# Shaping a nanobody against a bacterial DUF7660 protein

We begin with a nanobody that sets all three of its CDR loops against the helices and loops of its target, a bacterial DUF7660 domain-containing protein. Every structure and binding effect we discuss comes from computation, not from measurement.

The target: MQLHEQLETVVDETTFLAFVAALEKDRRASAGGRVDDFGRNEHGWENHSIEDFLEAAHAWAEDSEFGSKQGLASESPWKKFAVFLFCGKIYE

The starting nanobody: DVQLVESGGGLVHPGGSLRLSCAASGRSISYYDMGWFRQAPGKDREFVAAITWILGITYYADSVQGRFTISRDNDKNSVYLQMNSLKPEDTAVYYCAAEKPSGVVTEPEDALYWGRGTQVTVSS

Numbering runs sequentially along each chain, without an antibody scheme. In CDR2, Trp53 and Ile54 cover a hydrophobic patch formed by target Leu7, Leu72, Val83 and Phe86. In CDR3, Lys100, Pro101 and Ser102 gather around target Tyr91. All three loops hydrogen-bond to target Gln70, and Arg27 in CDR1 forms a salt bridge with target Glu46.

Each variant is built on the working design, our best so far, and compared with it. Only replacements that improve on it are carried forward.

## S28E

We start with S28E in CDR1, and predicted affinity is about the same. Neither serine nor glutamate makes a lasting contact with the target, so the new charge seems to have no partner.

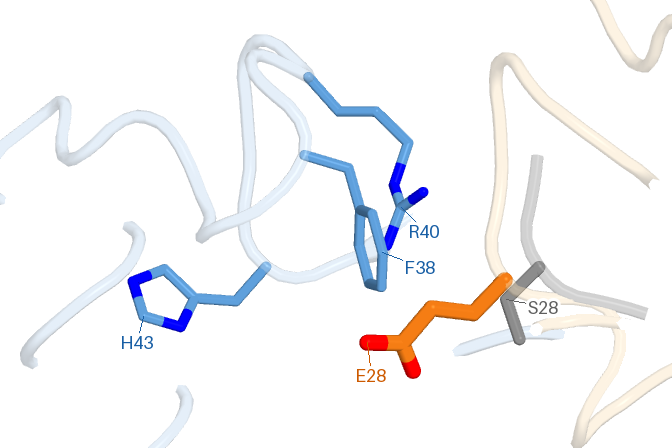
S28E near target Phe38, Arg40 and His43, with the old side chain gray, the new one orange and target residues blue. The close-ups each come from a single predicted structure, whose polar contacts are dashed; the text goes by what most predictions agree on, which may be fewer bonds.

## D33N and S102K

Pairing D33N in CDR1 with S102K in CDR3 leaves computed binding level. Asn33 preserves aspartate's hydrogen bond to target Gln70. Lys102 gives up serine's hydrogen bond to target Tyr91, but lies against the oppositely charged Asp63 and bonds to Gln70 through its backbone. These changes may offset each other.

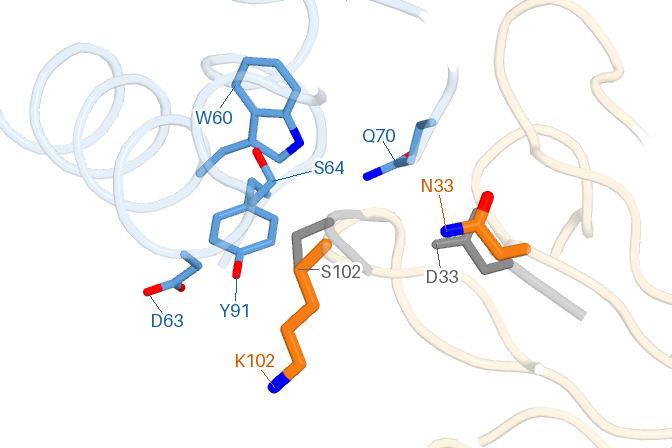
D33N and S102K with target Trp60, Asp63, Ser64, Gln70 and Tyr91.

## T52S and S102E

With T52S in CDR2 and S102E, the nanobody is predicted to bind worse. Lacking threonine's methyl group, Ser52 only grazes target Gln70. Glu102 still hydrogen-bonds to target Tyr91, but brings a negative charge close to target Asp63. Lost packing, repulsion or both could be responsible.

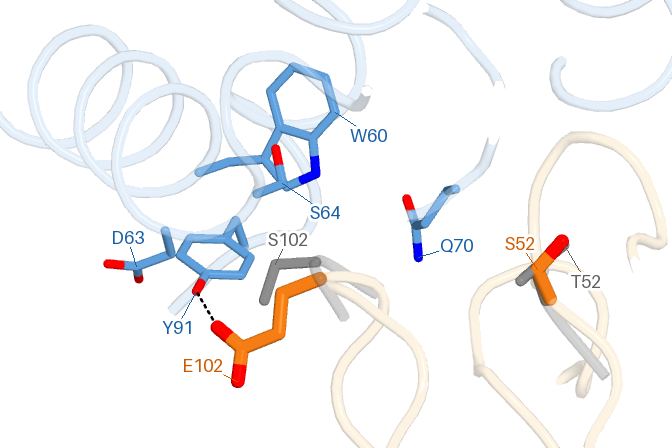
T52S and S102E among target Trp60, Asp63, Ser64, Gln70 and Tyr91.

## K100R and P101S

Next come K100R and P101S in CDR3, and predicted affinity hardly moves. Arg100 trades lysine's hydrogen bond to the backbone of target Glu92 for one to Tyr91 and a salt bridge with Asp63. Ser101 keeps its backbone bond to target Trp60 but loses proline's packing against Tyr91. Polar gains may balance that loss.

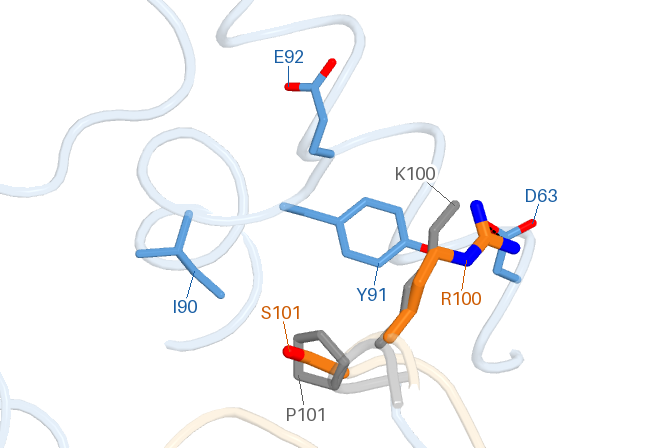
K100R and P101S beside target Asp63, Ile90, Tyr91 and Glu92.

## Y31W and S102D

Combining Y31W in CDR1 with S102D makes little difference to computed binding. Trp31 stays against target Phe86 and Ile90 but leaves His4. Asp102 loses the hydrogen bond to target Tyr91 and sits near the like-charged Asp63. These contacts look unfavorable and do not explain the level result.

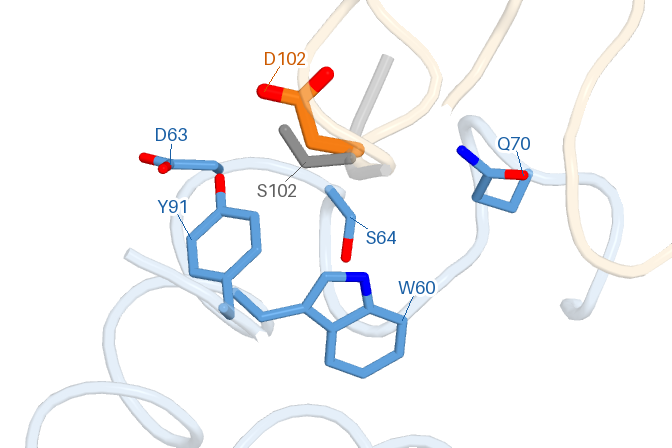
S102D with target Trp60, Asp63, Ser64, Gln70 and Tyr91.

## Y31N and D33N

When Y31N and D33N come together in CDR1, computed binding goes up, and this variant becomes the working design. Tyrosine reaches target His4, Phe86 and Ile90, whereas the smaller Asn31 touches only Ile90. Asn33 holds the hydrogen bond to target Gln70 without a charge.

Elsewhere, binder Tyr59 gains a hydrogen bond to the backbone of target Lys69 and binder Pro101 meets target Ile90, although binder Trp53 and Ile54 lose some contacts. The loops may be settling differently, but we cannot credit either replacement alone.

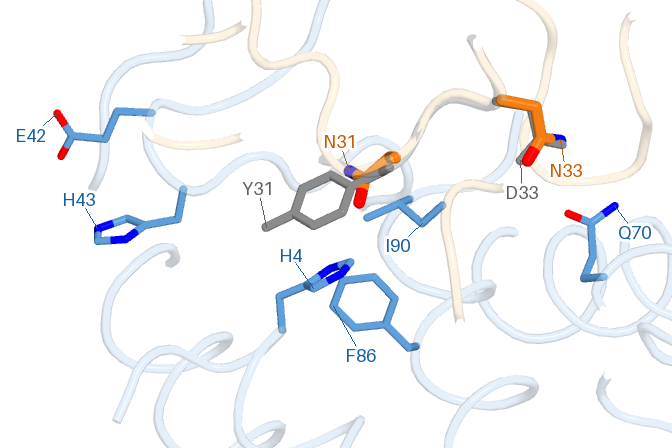
Y31N and D33N with target residues including His4, Gln70, Phe86 and Ile90.

## R27K

For R27K in CDR1, predicted affinity is essentially unchanged. Arginine bridges to target Glu46 while lying against the like-charged target Arg40. Lysine keeps that bridge, leaves Arg40 and adds a bridge to target Glu92. Either positive side chain appears to serve, and we retain arginine.

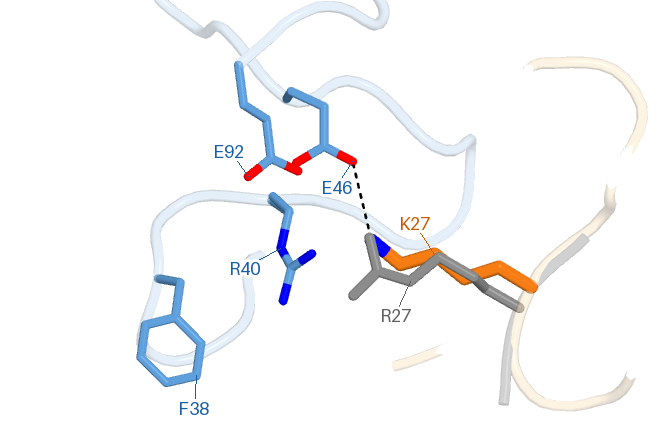
R27K near target Phe38, Arg40, Glu46 and Glu92.

## I57T and S102D

Now we put I57T in CDR2 together with S102D, and computed binding goes down. Both isoleucine and threonine at 57 merely brush target Gln70 and Gly71. Asp102 keeps the hydrogen bond to target Tyr91, but again places an acid beside Asp63. Repulsion is plausible, though aspartate is tolerated alongside Y31W, so the cause stays uncertain.

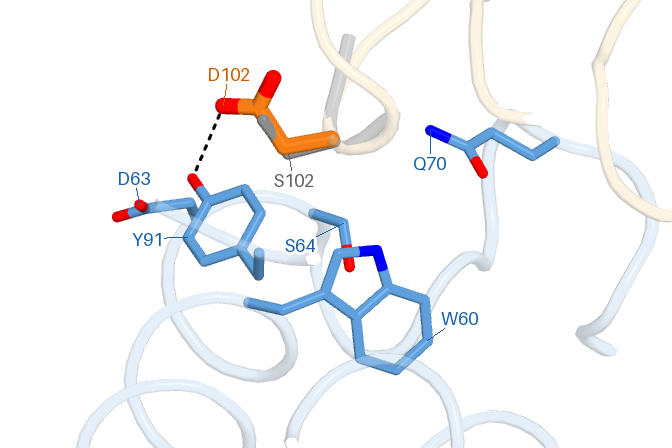
S102D beside target Trp60, Asp63, Ser64, Gln70 and Tyr91.

## G103R

With G103R in CDR3, predicted affinity is higher, and Arg103 joins Asn31 and Asn33 in the working design. Glycine bonds to target Gln70 through its backbone, yet arginine has no persistent target contact at all.

The gains appear in other loops. Binder Asn31 reaches target Phe86, and binder Trp53 recovers its contact with target Leu7 and its hydrogen bond to Gln70. Replacing a flexible glycine may reshape CDR3 and help indirectly.

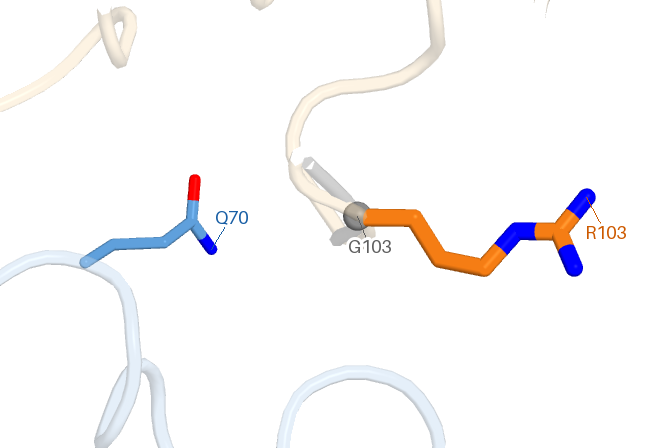
G103R with target Gln70.

## P101Y

Staying in CDR3, we try P101Y, and computed binding goes down sharply. Tyrosine preserves proline's backbone bonds to target Trp60 and Gln70 and its packing against Ile90 and Tyr91, and even adds a bond to the Ile90 backbone. However, binder Ile54, Leu55 and Lys100 lose touch with target Leu7, Leu72 and Tyr91, respectively. The bulky ring may fit only by displacing other parts of the interface.

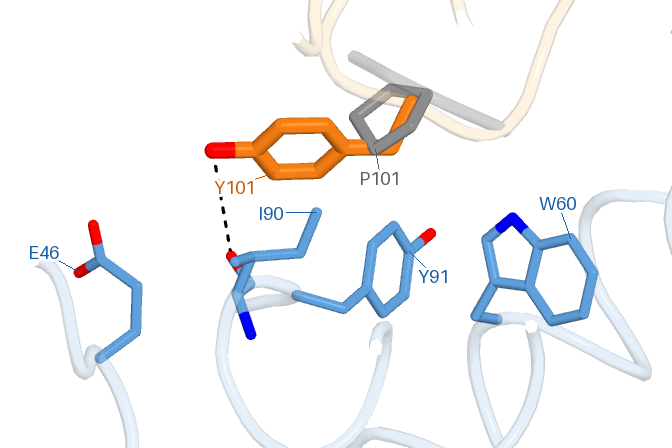
P101Y among target Glu46, Trp60, Ile90 and Tyr91.

## P101E

The P101E variant is predicted to bind far worse than the working design. Glutamate contacts the same target residues as proline, but puts a charge among the largely nonpolar Trp60, Ile90 and Tyr91, where shedding water is probably costly. Binder Asn31, Trp53 and Ile54 also give up some packing.

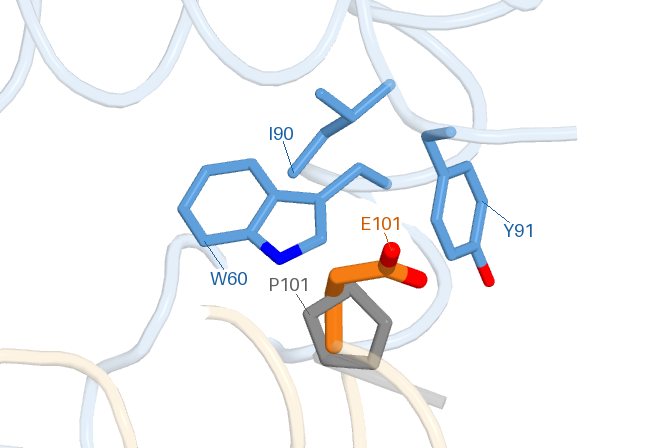
P101E beside target Trp60, Ile90 and Tyr91.

## I54F and S102T

Taking I54F in CDR2 with S102T, we find that predicted affinity is lower. Phe54 extends beyond isoleucine's contacts with target Leu7 and Val83 to Glu8, Leu72 and Lys79, while binder Leu55 loses target Leu72. Thr102 still rests against target Asp63 and Tyr91, but its hydroxyl does not reproduce serine's hydrogen bond. This pair alone cannot tell us which replacement is responsible.

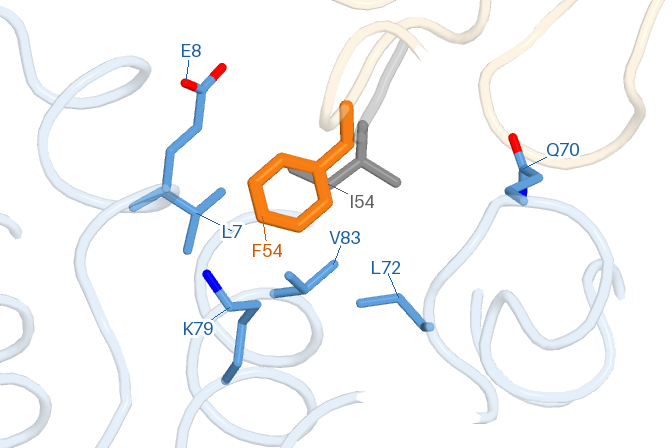
I54F with target Leu7, Glu8, Gln70, Leu72, Lys79 and Val83.

## S102G

When S102G removes the serine side chain, computed binding goes down. Glycine only skims target Asp63 and Tyr91, the hydrogen bond to Tyr91 disappears, and binder Lys100 also comes away from that tyrosine. Serine's packing and its hydroxyl may both contribute.

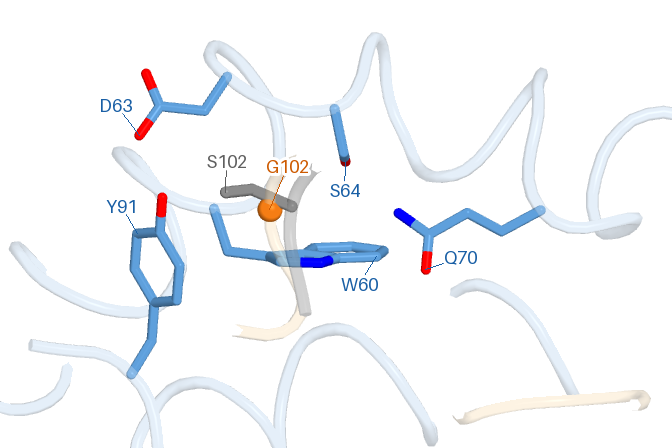
S102G near target Trp60, Asp63, Ser64, Gln70 and Tyr91.

## P101A

With P101A, predicted affinity holds steady. Alanine loses proline's contact with target Ile90, but keeps Tyr91 and the backbone bonds to Trp60 and Gln70. The proline ring itself therefore seems dispensable.

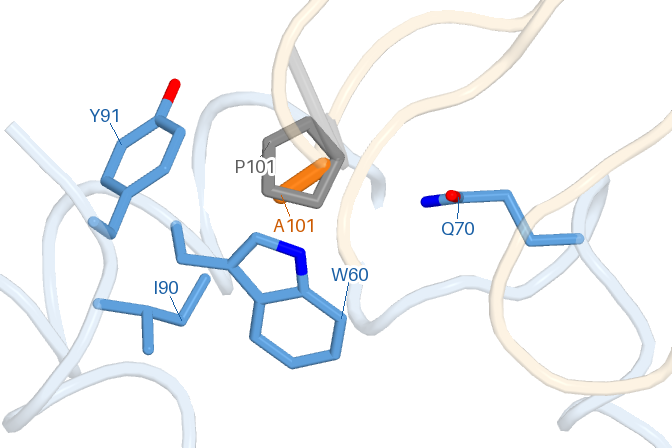
P101A with target Trp60, Gln70, Ile90 and Tyr91.

## I54F

On its own, I54F leaves computed binding about where it was. Phenylalanine again adds target Glu8, Leu72 and Lys79 to isoleucine's contacts, but binder Trp53 loses target Leu7 and binder Leu55 loses target Leu72. The larger ring seems to take over surface from its neighbors. This also points to S102T as the likelier cause of the earlier pair's decline.

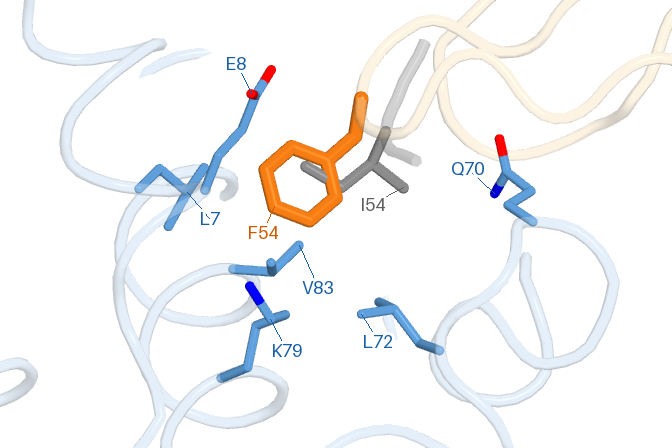
I54F among target Leu7, Glu8, Gln70, Leu72, Lys79 and Val83.

## P101L

The P101L variant is predicted to bind about as well as the working design. Leucine keeps proline's contacts and also reaches target Cys87, which binder Trp53 now leaves. A medium-sized aliphatic side chain apparently fits this nonpolar spot without a net benefit.

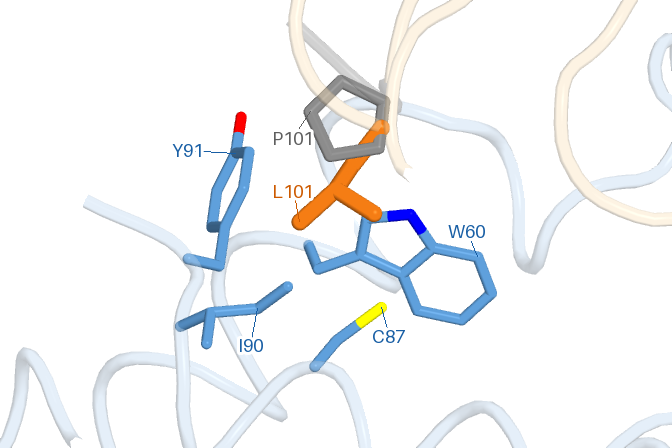
P101L beside target Trp60, Cys87, Ile90 and Tyr91.

## S102V

For S102V, predicted affinity is lower. Valine lies against target Ser64 and Tyr91, but loses serine's contact with Asp63 and has no hydroxyl to bond with Tyr91. Like threonine, it branches close to the backbone, a shape that may suit this site poorly.

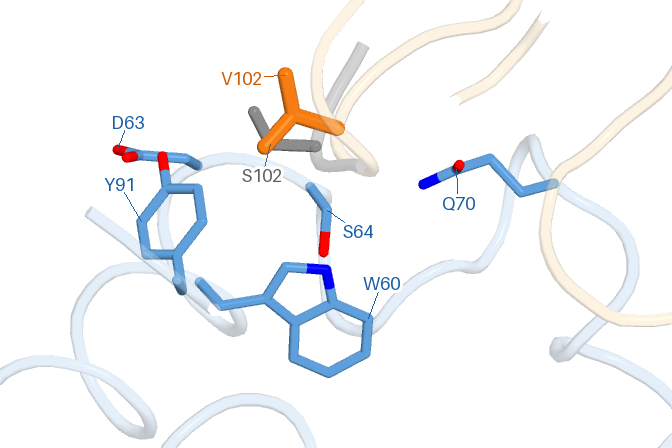
S102V with target Trp60, Asp63, Ser64, Gln70 and Tyr91.

## Y31N, D33N and G103R together

Our best design overall carries Y31N, D33N and G103R. It is predicted to bind far better than the starting nanobody, with moderate confidence in the modelled interface.

Its sequence: DVQLVESGGGLVHPGGSLRLSCAASGRSISNYNMGWFRQAPGKDREFVAAITWILGITYYADSVQGRFTISRDNDKNSVYLQMNSLKPEDTAVYYCAAEKPSRVVTEPEDALYWGRGTQVTVSS

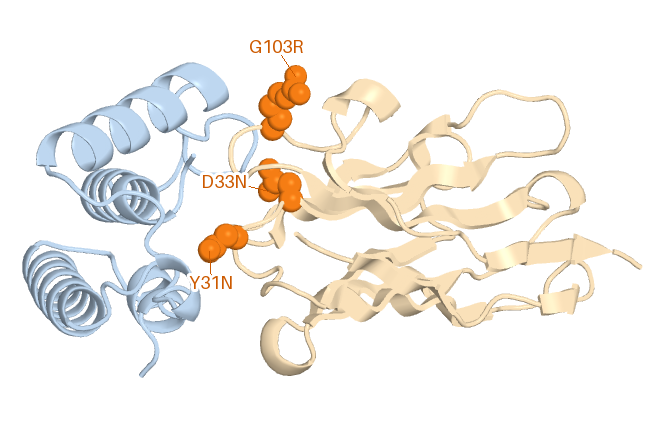
The whole complex, with the target pale blue, the binder pale orange and the side chains from Y31N, D33N and G103R as orange spheres.

So what does this target want from a binder? The predictions favor a hydrophobic CDR2, with Trp53, Ile54 and Leu55 covering target Leu7, Leu72, Val83 and Phe86. Extra bulk at 54 adds no net benefit. Around that patch, binder Asn33 and Trp53 hydrogen-bond to target Gln70, and arginine or lysine at 27 pairs with target Glu46. Asparagines at 31 and 33 are favored as a pair, and arginine is favored over glycine at 103, perhaps for its effect on loop shape.

Binder positions 101 and 102, beside target Tyr91, call for the most care. At 101, the predictions accept proline, alanine or leucine and strongly disfavor bulky tyrosine and charged glutamate. At 102, they favor keeping the small, hydrogen-bonding serine, although lysine is tolerated alongside D33N. They argue against glycine, valine and probably threonine there and, less firmly, against an acid next to target Asp63.